# A nanobody against an antibiotic biosynthesis monooxygenase

Target, from Pseudomonadota: MYAVTVLFDIRPEYESNFEARVVRQAAESLDLEPGCRVFDVCRDEDQRNRFFLYEIYDDDDAFRAHLESNHFQAFDDDIRAWVLKKKVWTYRRLRPLG

Starting nanobody: QVQLVETGGGLVQPGGSLKLSCAASGSIDNLFKMGWYRQAPGKQRELVATMSRTKPRYSEDSVKGRFTISRDNAKNTVYLQMNSLKPEDTAVYYCNALARENLIPSYWGQGTQVTVSS

Computed backbone of the complex, before any changes:
């Protein structure tokens, strides 16, 4: 399994807009992408403009399909003006096996 | 590493047209997507249109059928043709460019003012 983590720092005035939009994106990825297994959205309780995403894909080709999808492209376009910082890390998931 | 310069803004009457241009310079041979956003006074900055190397995407709520995005990849320039302009199109228009398919980093221009009034 291929793990992806994303950190977003969002402009404070758009926190609620981003939360609603990214939760919708998570649902779309799980519904429309056969290779998307997990898409968890987390919000920092103290720094409320910070979001953490935990995503699991079958492999790196499944993650590429996610990035190329129309629904992800629409999401990224929609939220871009709201983002102060975005960081992405990719991993091979060692445990659990799958 | 990428600098964006917008031109083509100005004052225009309702029903008029403008063409915005955004030229990219610097480390430009890997630009994946370019686009236009706008911010009216007291409003959020919102998507107008984006252009991958070949495919446009438009905001359905504000621009459907009146605006056309195009791109000259040889000049690293994106255009926004705005027709049938309305007072509610009054805003600062910002260019954005994405360097890579994974969508980071992105770059913003300084903006160009568009004013639609009699």

The site centers on the target's helical residues between R64 and A81, flanked by a strand carrying K86 and a loop carrying Y14. All structures and binding effects here come from computer prediction, with no laboratory measurement. Nanobody residues are numbered sequentially, without an antibody numbering scheme. Every substitution is in the binder, and each trial is compared with the current lead, initially the starting design.

## The helical face

Trial 1. Is binding lost with T50→N + E101→R? T50 in CDR2 packs against and hydrogen-bonds to target D77. E101 in CDR3 forms a salt bridge with target R64, close to the like-charged E68.

Prediction: Yes, binding declines. N50 keeps the hydrogen bond but loses the packing, while R101 rests against E68 and gives up the R64 bridge. Binder L103 gains contact with target L67, but binder R57 and L98 lose their links to target D78 and R80, respectively. Either substitution could be responsible.

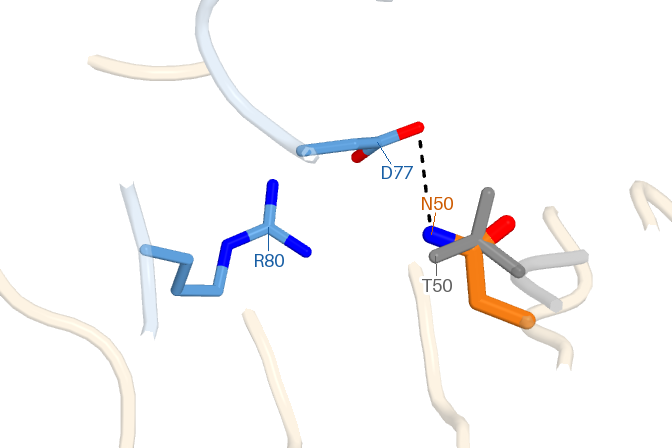
T50→N near target D77 and R80, with the old side chain gray, the new one orange and target residues blue. Dashes in these pictures mark polar contacts in a single prediction; only those that persist from model to model count as bonds in the text.

Trial 2. How does T50→H, at the same contact with target D77, affect affinity?

Prediction: Affinity decreases sharply, and no reliable binding arrangement emerges. A histidine ring probably needs more room than the compact threonine.

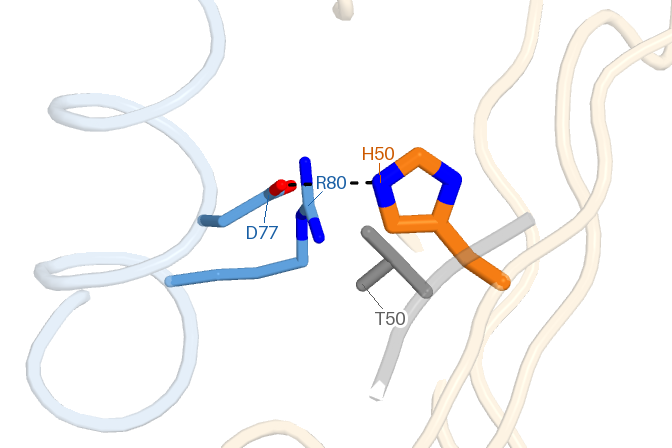
T50→H near target D77 and R80.

Trial 3. Does S52→Y + L103→G reduce the binder's hold? S52 in CDR2 has no steady target contact, while L103 in CDR3 packs against target F72 and D76.

Prediction: No, the hold becomes firmer, and this design becomes the current lead. Y52 lies against target Q73, while G103 only grazes R80. Binder Y37 and N96 now pack against R80, and E101 against target L67. Y37 loses its hydrogen bond to R80, and binder R45 and W108 lose links to target Y14 and A81, respectively. The tyrosine may add useful surface, or the glycine may let CDR3 settle differently; the trial cannot separate them.

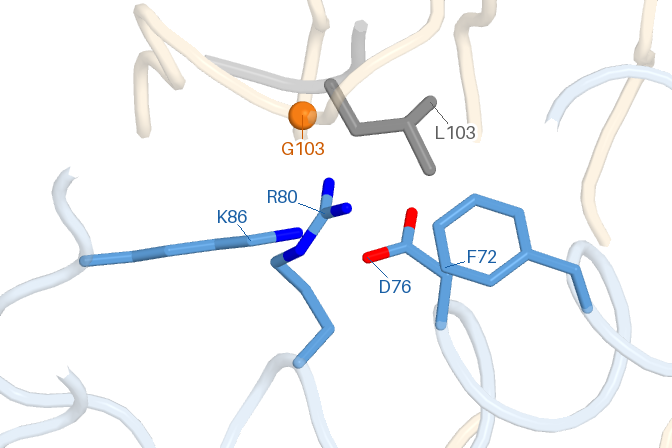
L103→G with target F72, D76, R80 and K86.

## Around target D77

Trial 4. What happens with T50→Y, where threonine still hydrogen-bonds to and packs against target D77?

Prediction: Binding gets much weaker, with no dependable placement on the target. Tyrosine keeps a hydroxyl but carries it on a long ring, which likely crowds this spot.

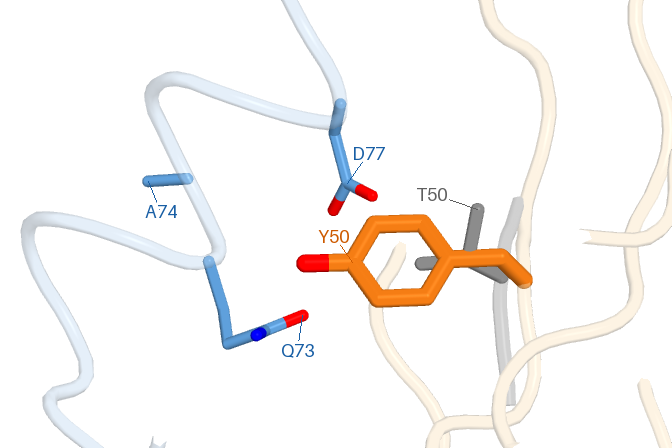
T50→Y overlaid on the earlier design's pose, with target Q73, A74 and D77.

Trial 5. Is K33→N an upgrade? In the current lead, this CDR1 lysine hydrogen-bonds to target Q73 and forms salt bridges with D76 and D77.

Prediction: No, it is a large downgrade, leaving the complex uncertain. Asparagine is shorter and neutral, so it probably cannot replace a positive charge reaching between two aspartates.

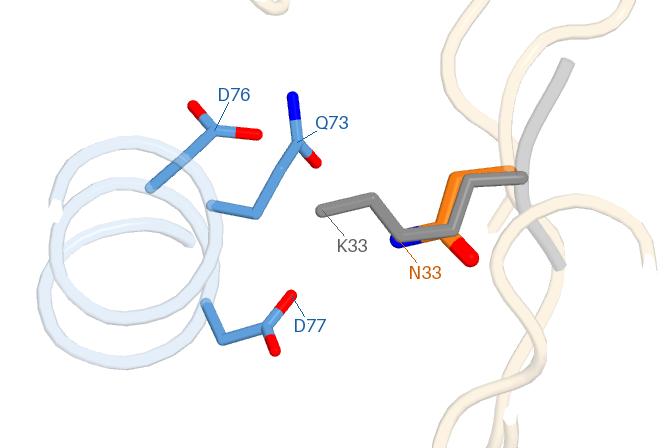
K33→N overlaid on the earlier pose, with target Q73, D76 and D77.

Trial 6. Is binding lost with T50→Y + P56→T? Both sit in CDR2, T50 against target D77 and P56 without a steady contact.

Prediction: Yes, binding declines steeply, and no convincing complex forms. T50→Y does this alone, so the effect of replacing the proline is unknown.

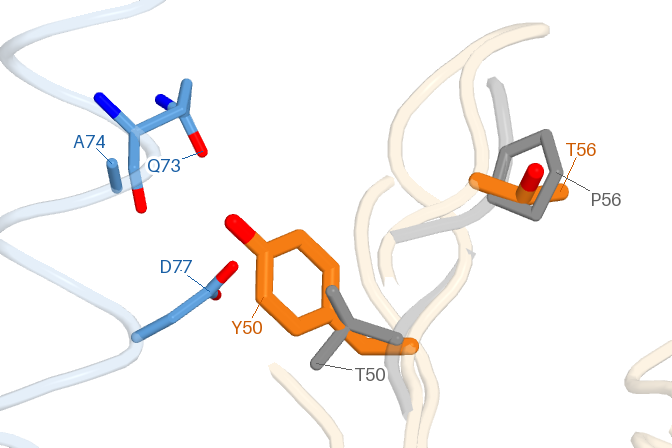
T50→Y + P56→T overlaid on the earlier pose, with target Q73, A74 and D77.

## The strand and the helix

Trial 7. What does T50→Y + I104→G do to affinity? T50 contacts target D77, while I104 in CDR3 packs along the target strand at K86, K87 and V88.

Prediction: Affinity falls greatly, with no reliable fit. Glycine removes the side chain that meets the strand, but Y50 could account for the loss by itself.

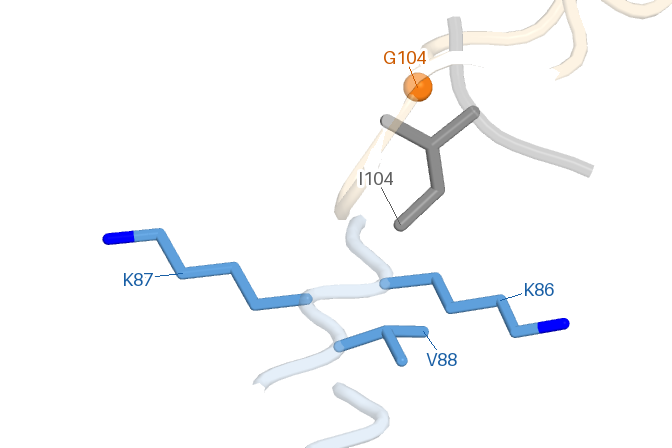
I104→G overlaid on the earlier pose, with target K86, K87 and V88.

Trial 8. Does F32→T loosen the hold? This CDR1 phenylalanine only brushes target Q73 in the current lead.

Prediction: No, the hold becomes firmer, and the substitution joins the current lead. T32 makes no steady target contact, but neighboring K33 gains a hydrogen bond to the backbone of Q73. Removing the ring may help the lysine settle against the helix.

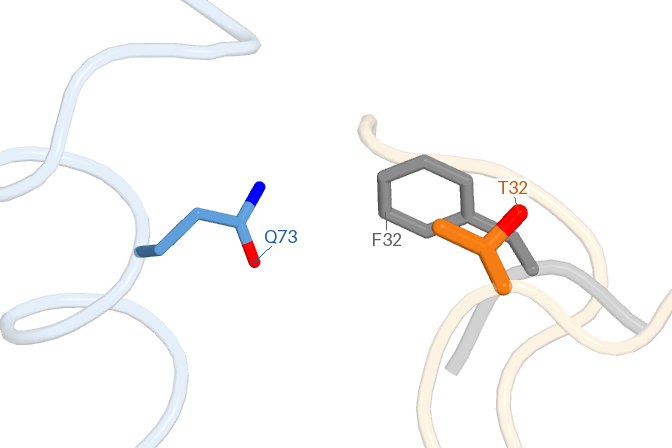
F32→T beside target Q73.

Trial 9. What happens with T50→Y + P105→D? T50 retains its contact with target D77, and P105 in CDR3 has no steady partner.

Prediction: Binding weakens greatly, and the binder's position becomes uncertain. The result matches the other Y50 variants and says little about D105.

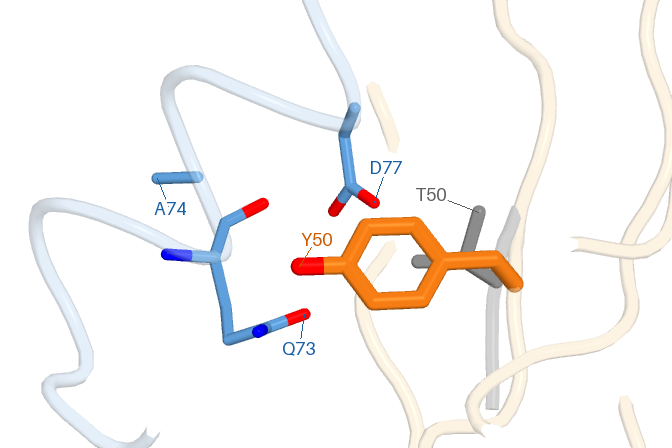
T50→Y overlaid on the earlier pose, with target Q73, A74 and D77.

## The CDR3 loop

Trial 10. Is R100→Y an upgrade, at a CDR3 position with no steady target contact?

Prediction: No, it is a downgrade. Y100 finds no partner either, and neighboring E101 loses a backbone hydrogen bond to target Q73. The effect may be indirect, through the shape of the loop.

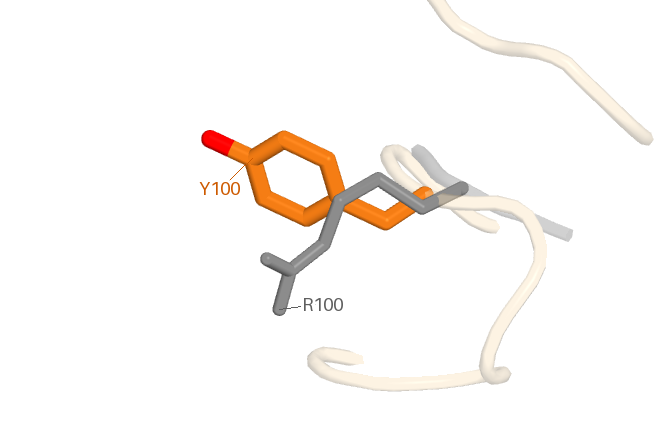
R100→Y, with no target residue close enough to draw.

Trial 11. Is binding lost with E101→R alone? The glutamate pairs with target R64, lies near E68 and hydrogen-bonds through its backbone to Q73.

Prediction: Yes, binding drops sharply, with no trustworthy arrangement. Reversing the charge might seem to suit E68, but losing the bridge and bringing a positive charge toward R64 apparently matters more. The decline in trial 1 fits this reading.

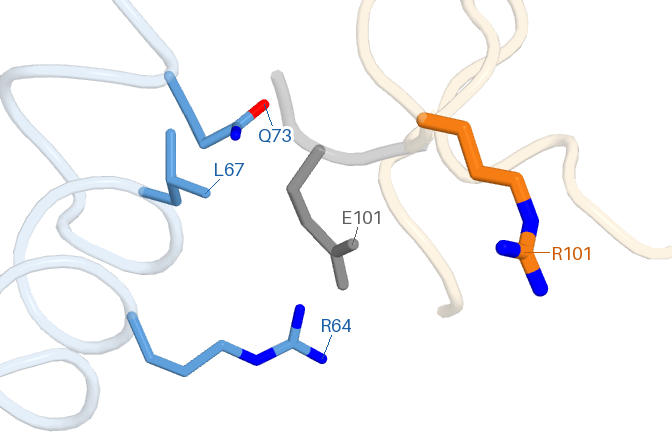
E101→R overlaid on the earlier pose, with target R64, L67 and Q73.

Trial 12. How does affinity respond to I104→G alone, where isoleucine packs against target K86, K87 and V88?

Prediction: Affinity decreases greatly, and no clear binding mode remains. The branched hydrophobic side chain probably anchors CDR3 to the strand, whereas glycine offers little surface and more flexibility.

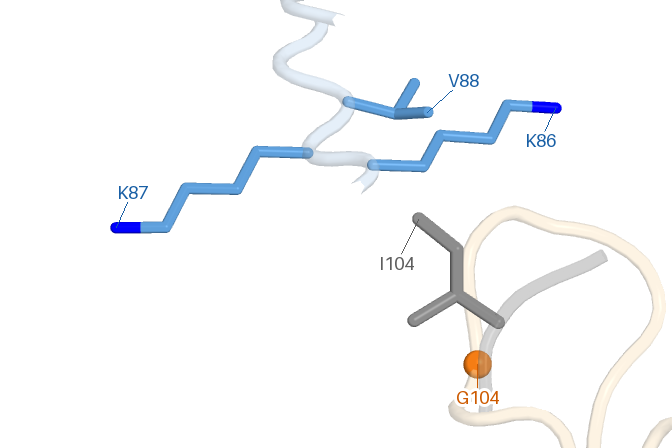
I104→G overlaid on the earlier pose, with target K86, K87 and V88.

## CDR1 and the helical face

Trial 13. Does D29→S reduce the hold? This CDR1 aspartate has no steady contact with the target.

Prediction: No, the hold is about the same, and the current lead keeps D29. Serine makes no steady contact either, suggesting that the charge here matters little.

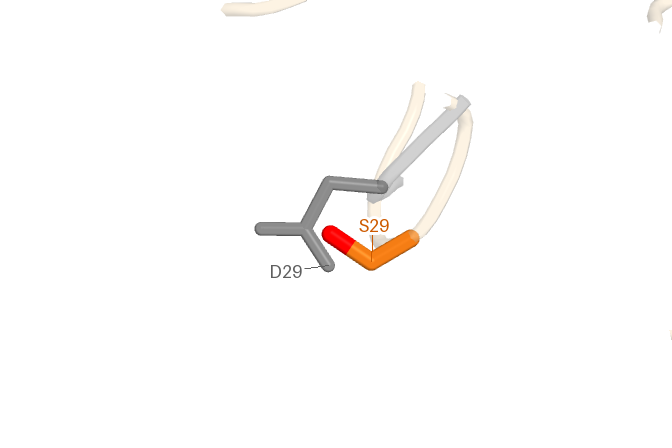
D29→S, with no target residue close enough to draw.

Trial 14. What happens with T50→Y alone now that the current lead carries T32? T50 still packs against and hydrogen-bonds to target D77.

Prediction: Binding again gets much weaker, without a credible fit. The smaller residue in CDR1 apparently makes no room for a ring here.

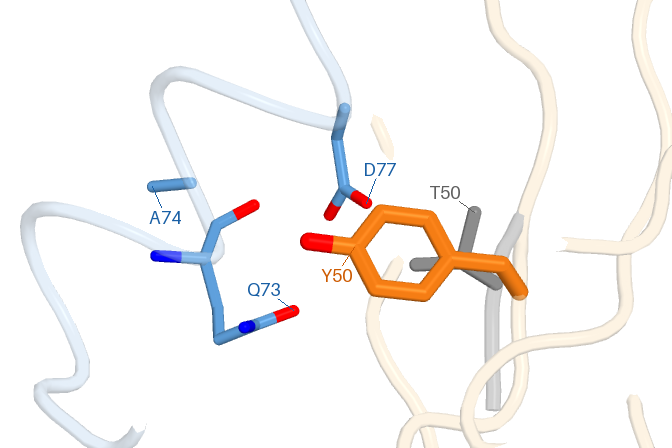
T50→Y overlaid on the earlier pose, with target Q73, A74 and D77.

Trial 15. Is T50→Y + E101→R an upgrade? The existing residues engage target D77 and R64, respectively.

Prediction: No, it is a large downgrade, with the complex unresolved. Each substitution causes a large predicted loss alone, and neither compensates for the other.

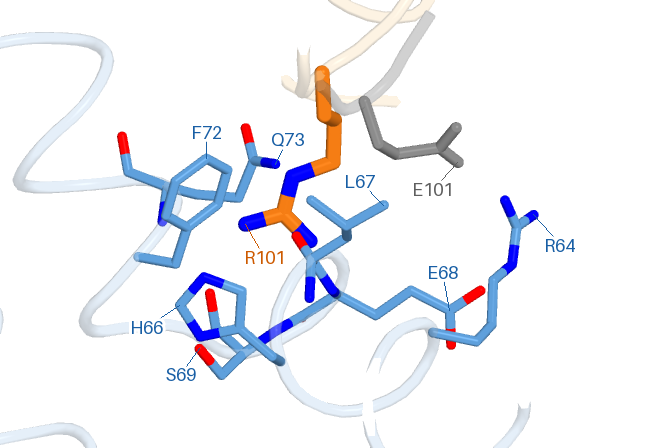
E101→R overlaid on the earlier pose, with target R64, H66, L67, E68, S69, F72 and Q73.

## Around target D78 and R80

Trial 16. Is binding lost with R57→E? This CDR2 arginine packs against target A74 and D77 and forms salt bridges with D77 and D78.

Prediction: Yes, binding declines steeply, and no dependable placement is found. Glutamate would face two negative charges, likely turning attraction into repulsion.

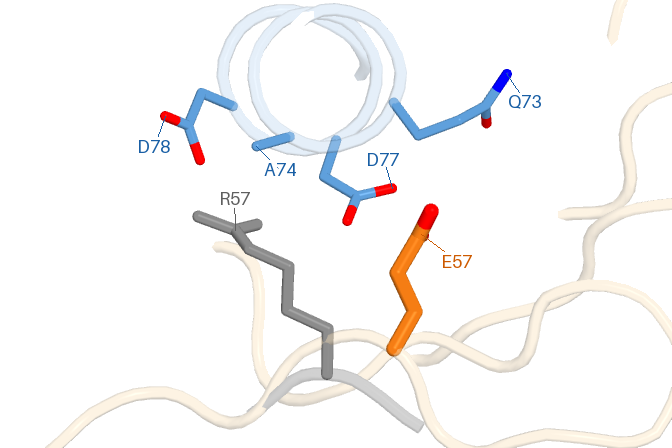
R57→E overlaid on the earlier pose, with target Q73, A74, D77 and D78.

Trial 17. How does L98→N affect affinity? This CDR3 leucine packs against target R80.

Prediction: Affinity decreases sharply, leaving no convincing complex. Arginine has a hydrocarbon stem and a flat head that nonpolar groups can cover, and the polar asparagine probably does that job poorly.

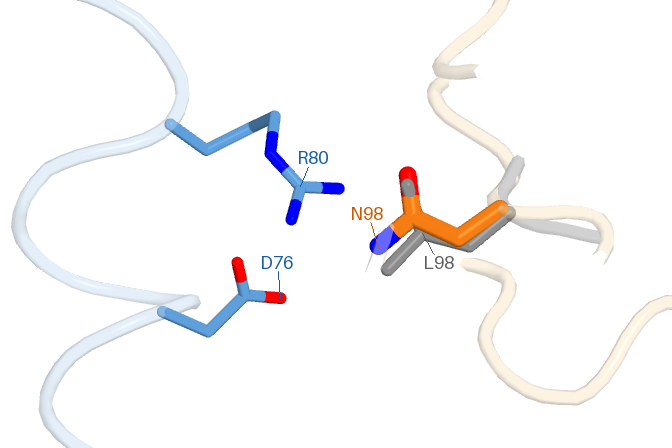
L98→N overlaid on the earlier pose, with target D76 and R80.

## What this target wants

The best design comes from trial 8 and carries F32→T + S52→Y + L103→G. It is predicted to bind far better than the start, with moderate confidence in its modelled interface.

Final nanobody: QVQLVETGGGLVQPGGSLKLSCAASGSIDNLTKMGWYRQAPGKQRELVATMYRTKPRYSEDSVKGRFTISRDNAKNTVYLQMNSLKPEDTAVYYCNALARENGIPSYWGQGTQVTVSS

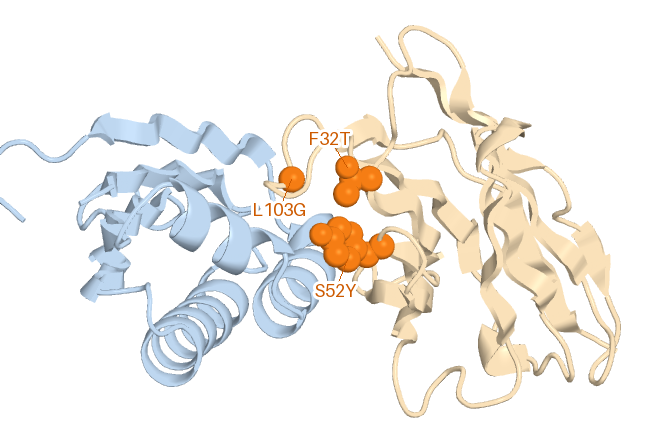
The final complex, with the target pale blue, the binder pale orange and side chains that differ from the start as orange spheres.

The predictions favor matched charges: binder K33 and R57 against the target's acidic D76, D77 and D78, and binder E101 against target R64. They favor a compact threonine at binder position 50 beside D77, along with hydrophobic side chains at 98, against target R80, and 104, against the K86–V88 strand.

Threonine is preferred to phenylalanine at binder position 32, and Y52 with G103 is favored as a pair. Binder R100 is worth keeping despite having no steady contact, while position 29 tolerates serine. Framework residues Y37, Q44, R45, L47 and W108 also meet the target, as do R53, N96 and N102 in the binder's loops, but none is varied here.

The predictions argue against rings at binder position 50, charge reversal at 57 or 101, a neutral asparagine in place of K33, and giving up the hydrophobic side chains at 98 and 104.